The target is small ribosomal subunit protein bS18 from the Microgenomates group.

Target sequence: MEEVKTRSKKFCHFCKTRTEPRYFDMQSLRRHLSDRGRIVPKMRTGTCAKHQRIVGREIKRARHLAILPFTIRI

Starting nanobody, numbered sequentially along the chain: QVQLQESGGGLEQPGGSLRLSCATSGVSGGLLHVGWYRQAPGKQRELVATFLIREGPEYADFVEGRFTISRDNAKNTVYLQMNGLRPEDTAVYYCHAPLRSRYSPSPDHYWGQGTQVTVSS

Here is the predicted structure of the unmutated complex.
């Protein structure tokens, strides 16, 4: 019996395409923000741990440069 | 009121050149950064290049060194010099500027009406 218990249906987009998250690429990074502007967890997008760290860094930089929104407070 | 107006599009041959202009108005102190997007028929709008005031120019990978974004602050104008044009560069090119909102954590996004670039053999 093959052991297939941890496979996700989603693969890391950046690994698959051999690309990196970039702070100036609004369309790419927006997929990693919720409607309220929170950074989406890696399990929701299938992003690997390495790229999730980079996404977080690049989103924070994009927020500072007024390219992406900050989290909307309640 | 912030306005962006593109110009400079047209018909060109493969390998040819065009220079697009984006005139900006309605922004005191100029824009923080201005970029170019394009949309081909049946495709989604995609980033081409952006000029970040403090970071300098950034380009999409498909540009491959063929385009150069630049800024003339005296004229409040951002340019996109397009060299080595290919048929796949055929699209409507849009100027884009995000600005901080005084009333929201979300930036305001401003778009021009677009200028058509057509590259045919």
């Amino acid at each position: 019996m093959e052991e297939v218990k941890t496979r996700s249906k989603k693969f890391c987009h950046f690994c698959k395409t051999r690309t990196e998250p970039r702070y100036f690429d609004m369309q790419s990074l927006r997929r990693h923000l919720s409607d309220r502007g929170r950074i989406v967890p890696k399990m929701r997008t299938g992003t690997c741990a390495k790229h999730q760290r980079i996404v977080g860094r690049e989103i924070k930089r994009a927020r500072h440069l007024a390219i992406l929104p900050f989290t909307i407070r309640i | 009121q912030v306005q962006l107006q593109e110009s400079g599009g047209g018909l060109e041959q493969p390998g040819g050149s065009l220079r697009l202009s984006c005139a900006t108005s309605g922004v005191s102190g100029g824009l923080l950064h201005v970029g170019w997007y394009r949309q081909a028929p049946g495709k989604q709008r995609e980033l081409v290049a952006t000029f970040l005031i403090r970071e300098g120019p950034e380009y999409a990978d498909f540009v491959e060194g063929r385009f150069t974004i630049s800024r003339d602050n005296a004229k409040n104008t951002v340019y996109l010099q397009m060299n080595g044009l290919r048929p796949e560069d055929t699209a409507v090119y849009y100027c884009h500027a995000p600005l901080r909102s005084r009333y929201s954590p979300s930036p305001d996004h401003y778009w021009g009406q677009g200028t058509q670039v057509t590259v045919s053999s």

All structures and binding effects here were predicted by computation, not measured.

## Candidate 1: position 100

The first substitution was R to Y at binder position 100, in CDR3. The starting design had no reliable placement on the target, so the arginine's contacts were unknown. Introduced into this binder, tyrosine was a predicted setback for binding. Its placement was uncertain too, leaving the result unexplained.

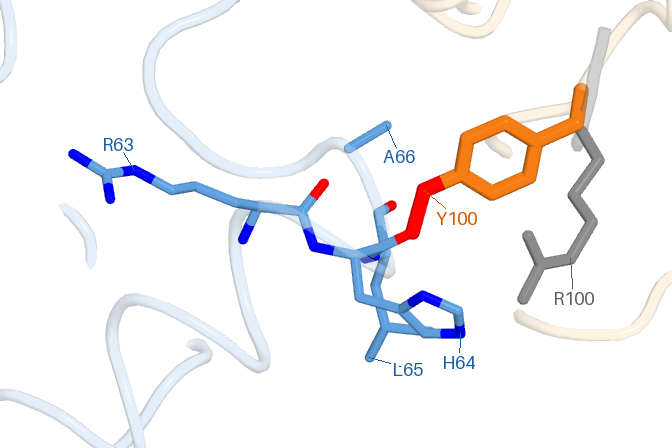
R to Y at position 100, overlaid near target R63, H64 and L65, with the old side chain gray, the new one orange and target residues blue. In every panel, a dashed line is a polar contact in that particular model; the description keeps to bonds found in a majority of the models.

## Candidate 2: positions 32 and 58

This candidate paired L to I at position 32 in CDR1 with E to F at position 58 in CDR2, neither with known contacts. With both applied, binding was expected to weaken. No dependable pose emerged to suggest why.

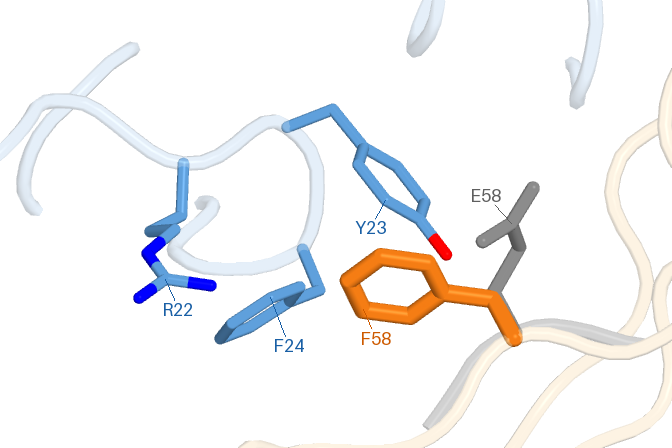
E to F at position 58, overlaid near target R22, Y23 and F24.

## Candidate 3: position 105

Next came P to L at position 105, a CDR3 site with no established partners. Checked in silico, it looked like a wash. The pose remained unresolved, and the starting design stayed the running best.

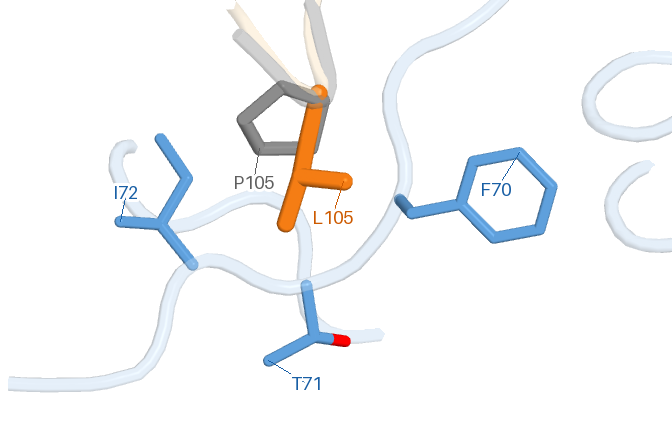
P to L at position 105, with target F70, T71 and I72.

## Candidate 4: positions 33 and 98

H to L at position 33 in CDR1 accompanied P to L at position 98 in CDR3, where the old contacts were likewise unknown. Predicted binding improved greatly, and this became the running best.

The nanobody now had a credible pose, with both leucines against target I67 and binder L98 also against target M26. Covering this hydrophobic patch probably helped anchor it, although neither substitution could be credited alone.

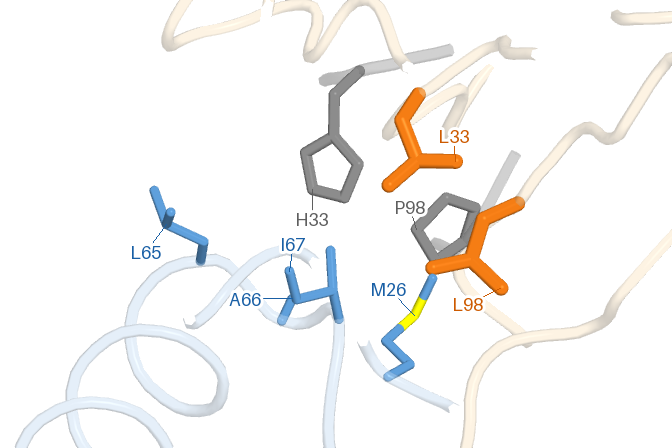
H to L at position 33 and P to L at position 98, with target M26 and I67.

## Candidate 5: position 105

P to S at position 105 replaced a proline that only grazed target P69. In this binder, the change was computed to be neutral. Serine merely brushed target P69 and F70, suggesting that the position contributed little.

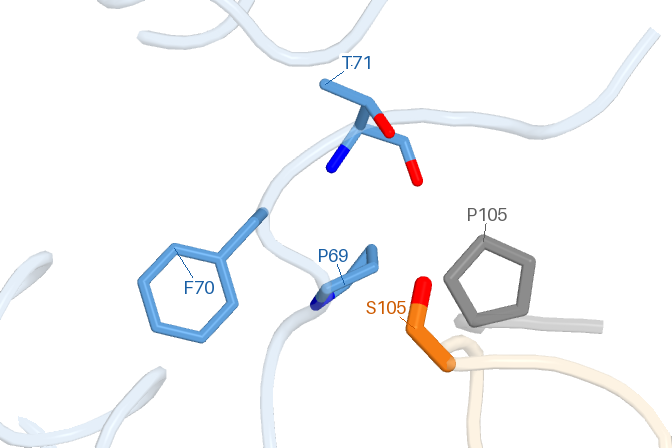
P to S at position 105, with target P69, F70 and T71.

## Candidate 6: position 58

E to F at position 58 was now tried alone. The glutamate had hydrogen-bonded to target Y23 and rested against Y23 and F24. With phenylalanine there, contact with the target was expected to weaken sharply.

The pose became unreliable. An aromatic ring might seem suited to aromatic neighbours, but phenylalanine cannot supply that hydrogen bond, and its rigid bulk may have fitted poorly.

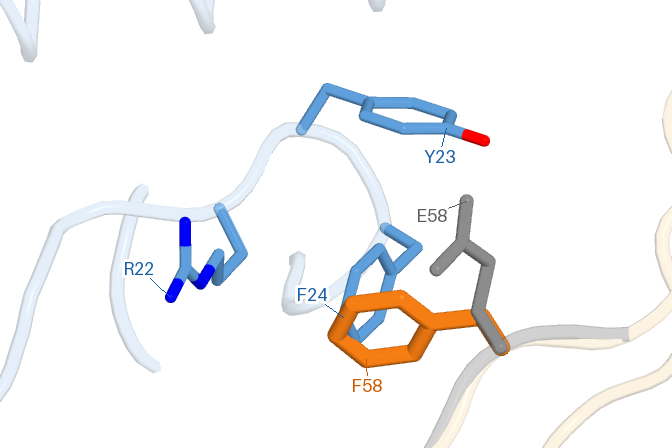
E to F at position 58, overlaid near target R22, Y23 and F24.

## Candidate 7: positions 50 and 55

Two CDR2 substitutions came together: T to L at position 50 and E to D at position 55. The threonine had touched target F24, while the glutamate formed a salt bridge with target R61 and lay against L65. In silico, the pair looked like a major downgrade.

No trustworthy pose remained. Leucine may have crowded F24, or the shorter aspartate may have fallen short of its partners.

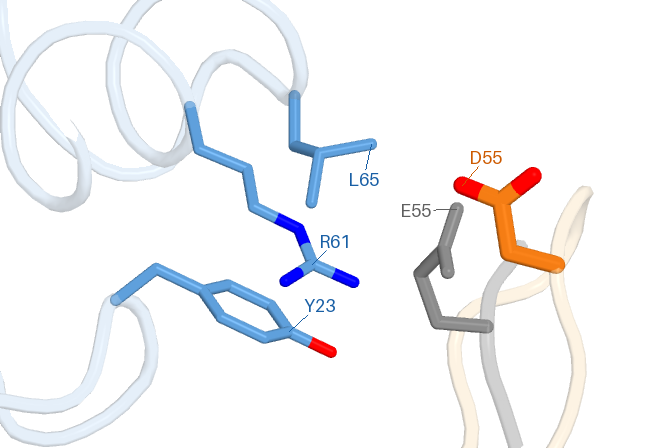
E to D at position 55, with target Y23, R61 and L65.

## Candidate 8: position 109

H to Y at position 109 enlarged a CDR3 residue resting on target M26. Predicted binding worsened.

Tyrosine kept that contact and hydrogen-bonded to the target's I67 backbone, while binder Y37 gained hydrogen bonds to target D25 and the Q27 backbone. However, binder E55 lost target R61 and L65, and binder E58 stopped packing against target Y23. The larger ring may have shifted the nanobody, costing CDR2 more than was gained elsewhere.

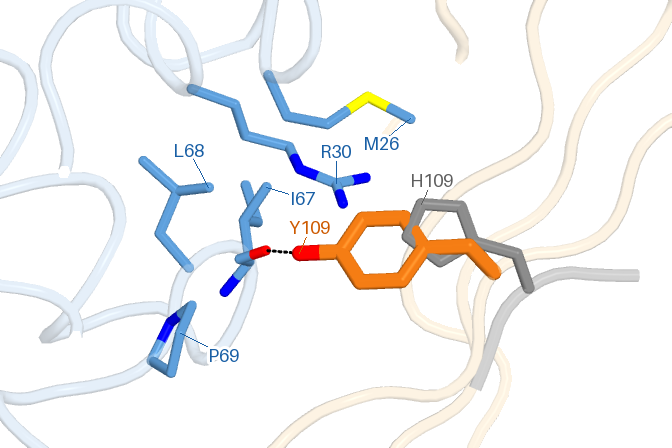
H to Y at position 109, with target M26, R30 and I67.

## Candidate 9: positions 104 and 109

S to A at position 104 was combined with H to R at position 109. The serine had no consistent partner, whereas the histidine touched target M26. Together, these CDR3 substitutions were a severe predicted setback.

The binder could no longer be placed reliably. Repulsion between the new arginine and target R30 was plausible, but a role for the alanine could not be excluded.

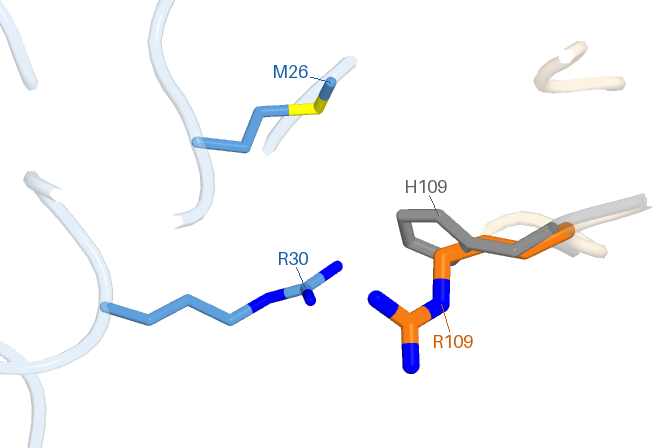
H to R at position 109, overlaid near target M26 and R30.

## Candidate 10: positions 33 and 58

L to A at position 33 shortened a side chain touching target I67, and E to L at position 58 replaced a partner of target Y23 and F24. With both applied, binding was expected to weaken greatly.

The model gave no convincing pose. Reduced hydrophobic coverage, loss of the hydrogen bond to Y23, or both could have been responsible.

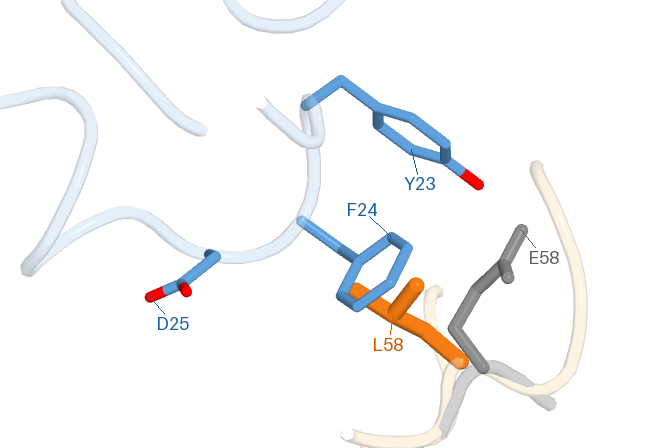
E to L at position 58, overlaid near target Y23, F24 and D25.

## Candidate 11: position 58

E to K at position 58 reversed the charge of the residue touching target Y23 and F24. Checked computationally, it looked like an upgrade and joined the two leucines in the running best.

Lysine still hydrogen-bonded to Y23 and lay against F24, while binder E55 gained a hydrogen bond and packing with Y23. Considering the phenylalanine and leucine candidates too, the position seemed to favor a flexible chain with a polar tip, without needing negative charge.

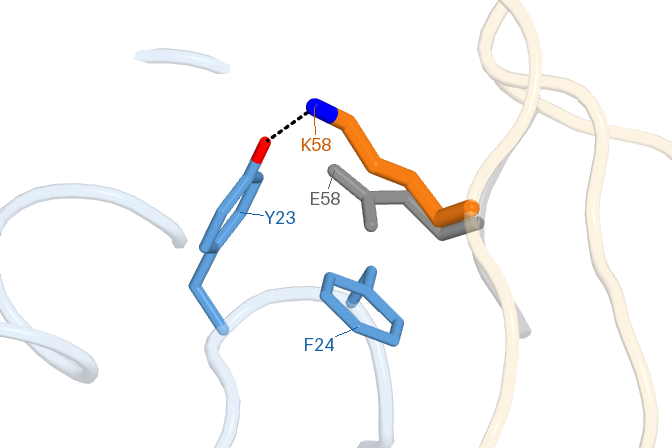
E to K at position 58, with target Y23 and F24.

## Candidate 12: position 106

S to M at position 106 lengthened a CDR3 residue that scarcely reached target P69. Modelled binding improved, and methionine was carried into the running best.

It settled against target L33, G37 and P69, probably covering nonpolar surface beyond serine's reach. Binder Y37 also gained hydrogen bonds to target D25 and the Q27 backbone. These gains apparently outweighed the packing that binder L32, L33 and E55 lost with target A66, I67 and Y23, respectively.

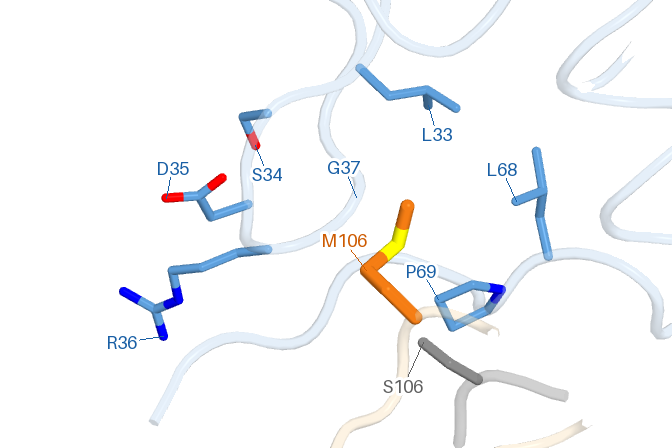
S to M at position 106, with target L33, G37 and P69.

## Candidate 13: positions 33 and 52

L to A at position 33 came with L to G at position 52 in CDR2. Binder L33 now only skimmed target F24 and M26, while binder L52 sat against target Y23 and F24. Introduced together, the substitutions were a large setback for predicted binding.

The placement became uncertain. Stripping L52 from the aromatic pair was a likely cause, but both candidates carrying alanine at position 33 fared badly, so it may have contributed.

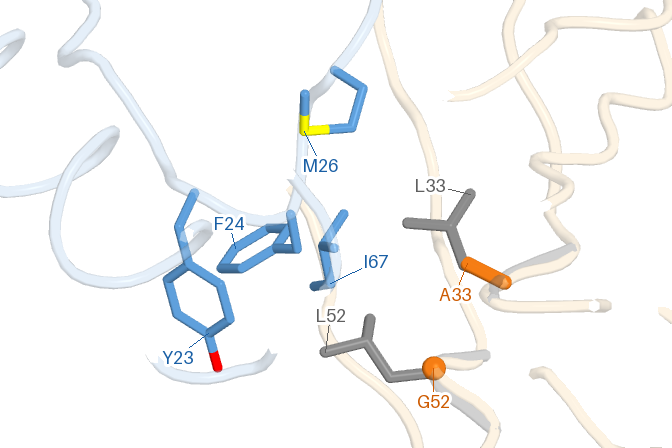
L to A at position 33 and L to G at position 52, overlaid near target Y23, F24, M26 and I67.

## Candidate 14: positions 105 and 109

P to Y at position 105 was paired with H to Q at position 109. The proline now rested on target P69, and the histidine on target M26 and R30. With both applied, binding was expected to stay about the same, so neither was kept.

Tyrosine reached target R36 and I72, while glutamine retained M26 and hydrogen-bonded to target Q27. Binder L52 lost target Y23 and binder M106 lost target G37, so gains and losses may have cancelled.

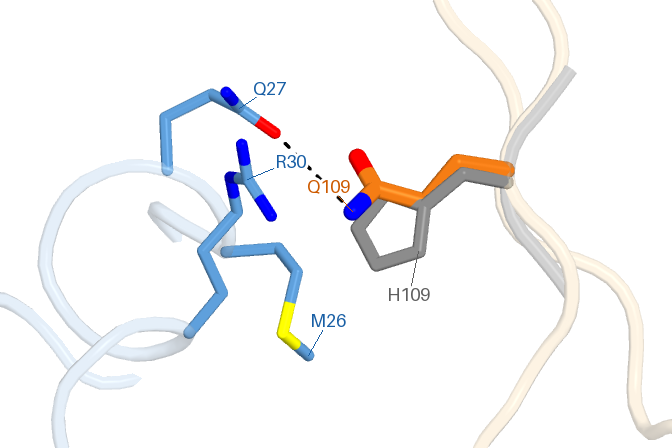
H to Q at position 109, with target M26, Q27 and R30.

## Candidate 15: position 106

M to G at position 106 removed the side chain lying across target L33, G37 and P69. In silico, it looked like a downgrade.

Glycine hardly reached P69, and binder Y37 lost its hydrogen bonds, although the earlier packing by binder L32, L33 and E55 returned. This reversal supported the inference that methionine's reach mattered.

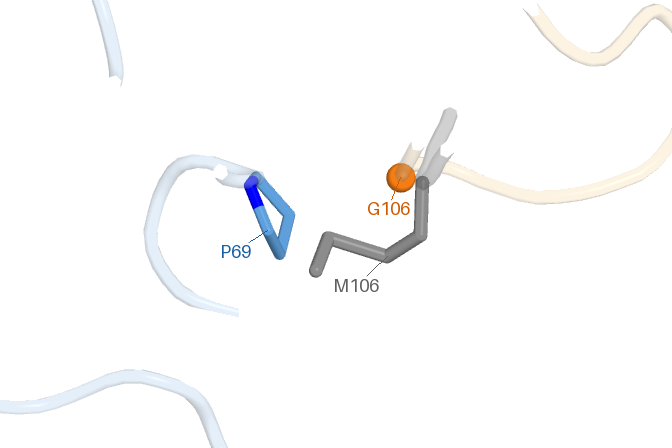
M to G at position 106, overlaid near target P69.

## Candidate 16: position 107

P to L at position 107 replaced a CDR3 proline nestled against target L68. Predicted binding worsened markedly.

Leucine touched target I67, L68 and P69, and some packing returned elsewhere, but binder Y37 lost its hydrogen bonds to target D25 and Q27. These contacts did not fully explain so large a decline. Proline's constrained backbone may have held the loop in a useful shape.

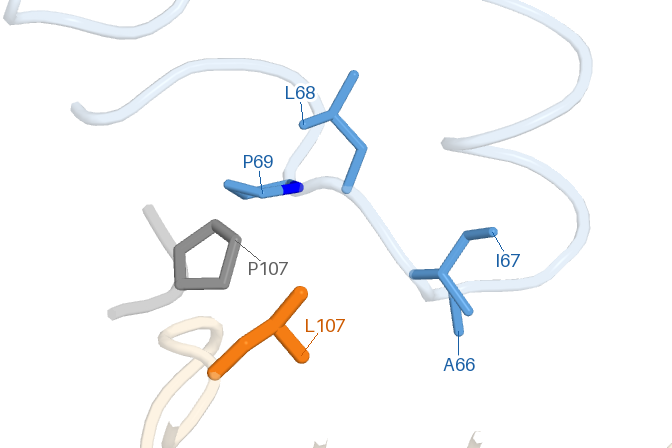
P to L at position 107, with target I67, L68 and P69.

## What the predictions favored

The overall best was candidate 12, predicted to bind far better than the start and modelled with a confident interface. It carried H to L at position 33, E to K at position 58, P to L at position 98 and S to M at position 106.

Final sequence: QVQLQESGGGLEQPGGSLRLSCATSGVSGGLLLVGWYRQAPGKQRELVATFLIREGPKYADFVEGRFTISRDNAKNTVYLQMNGLRPEDTAVYYCHALLRSRYSPMPDHYWGQGTQVTVSS

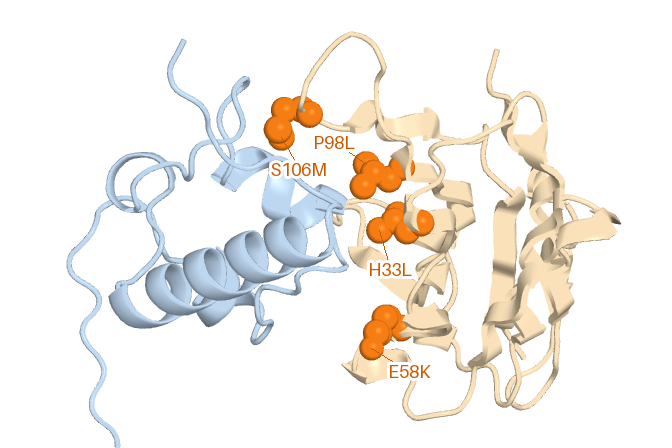
The final complex, with the target pale blue, the binder pale orange and side chains differing from the start as orange spheres.

The predictions favored hydrophobic coverage from CDR3: L98 on target M26, a long M106 across target L33, G37 and P69, and proline at 107 against target L68. Binder H109 lay against target M26 and R30, while position 105 appeared tolerant. Leucine at binder position 33 seemed worth keeping despite its light final contact.

In CDR2, T50, L52 and a flexible, polar-tipped K58 surrounded target F24. L52 also covered target Y23, whose hydrogen bond in the final model came from binder E55. The framework contributed too: Y37 hydrogen-bonded to target D25 and the Q27 backbone, D61 formed a salt bridge with target R22, and L47 and W111 added packing.

The predictions argued against hydrophobic replacements at binder position 58, tyrosine at 109, very small residues at 106 and leucine at 107. Paired substitutions gave less certain warnings against shrinking positions 33, 52 or 55, enlarging 50, or placing arginine at 109. Extra local contacts did not ensure better predicted binding when the rest of the interface shifted.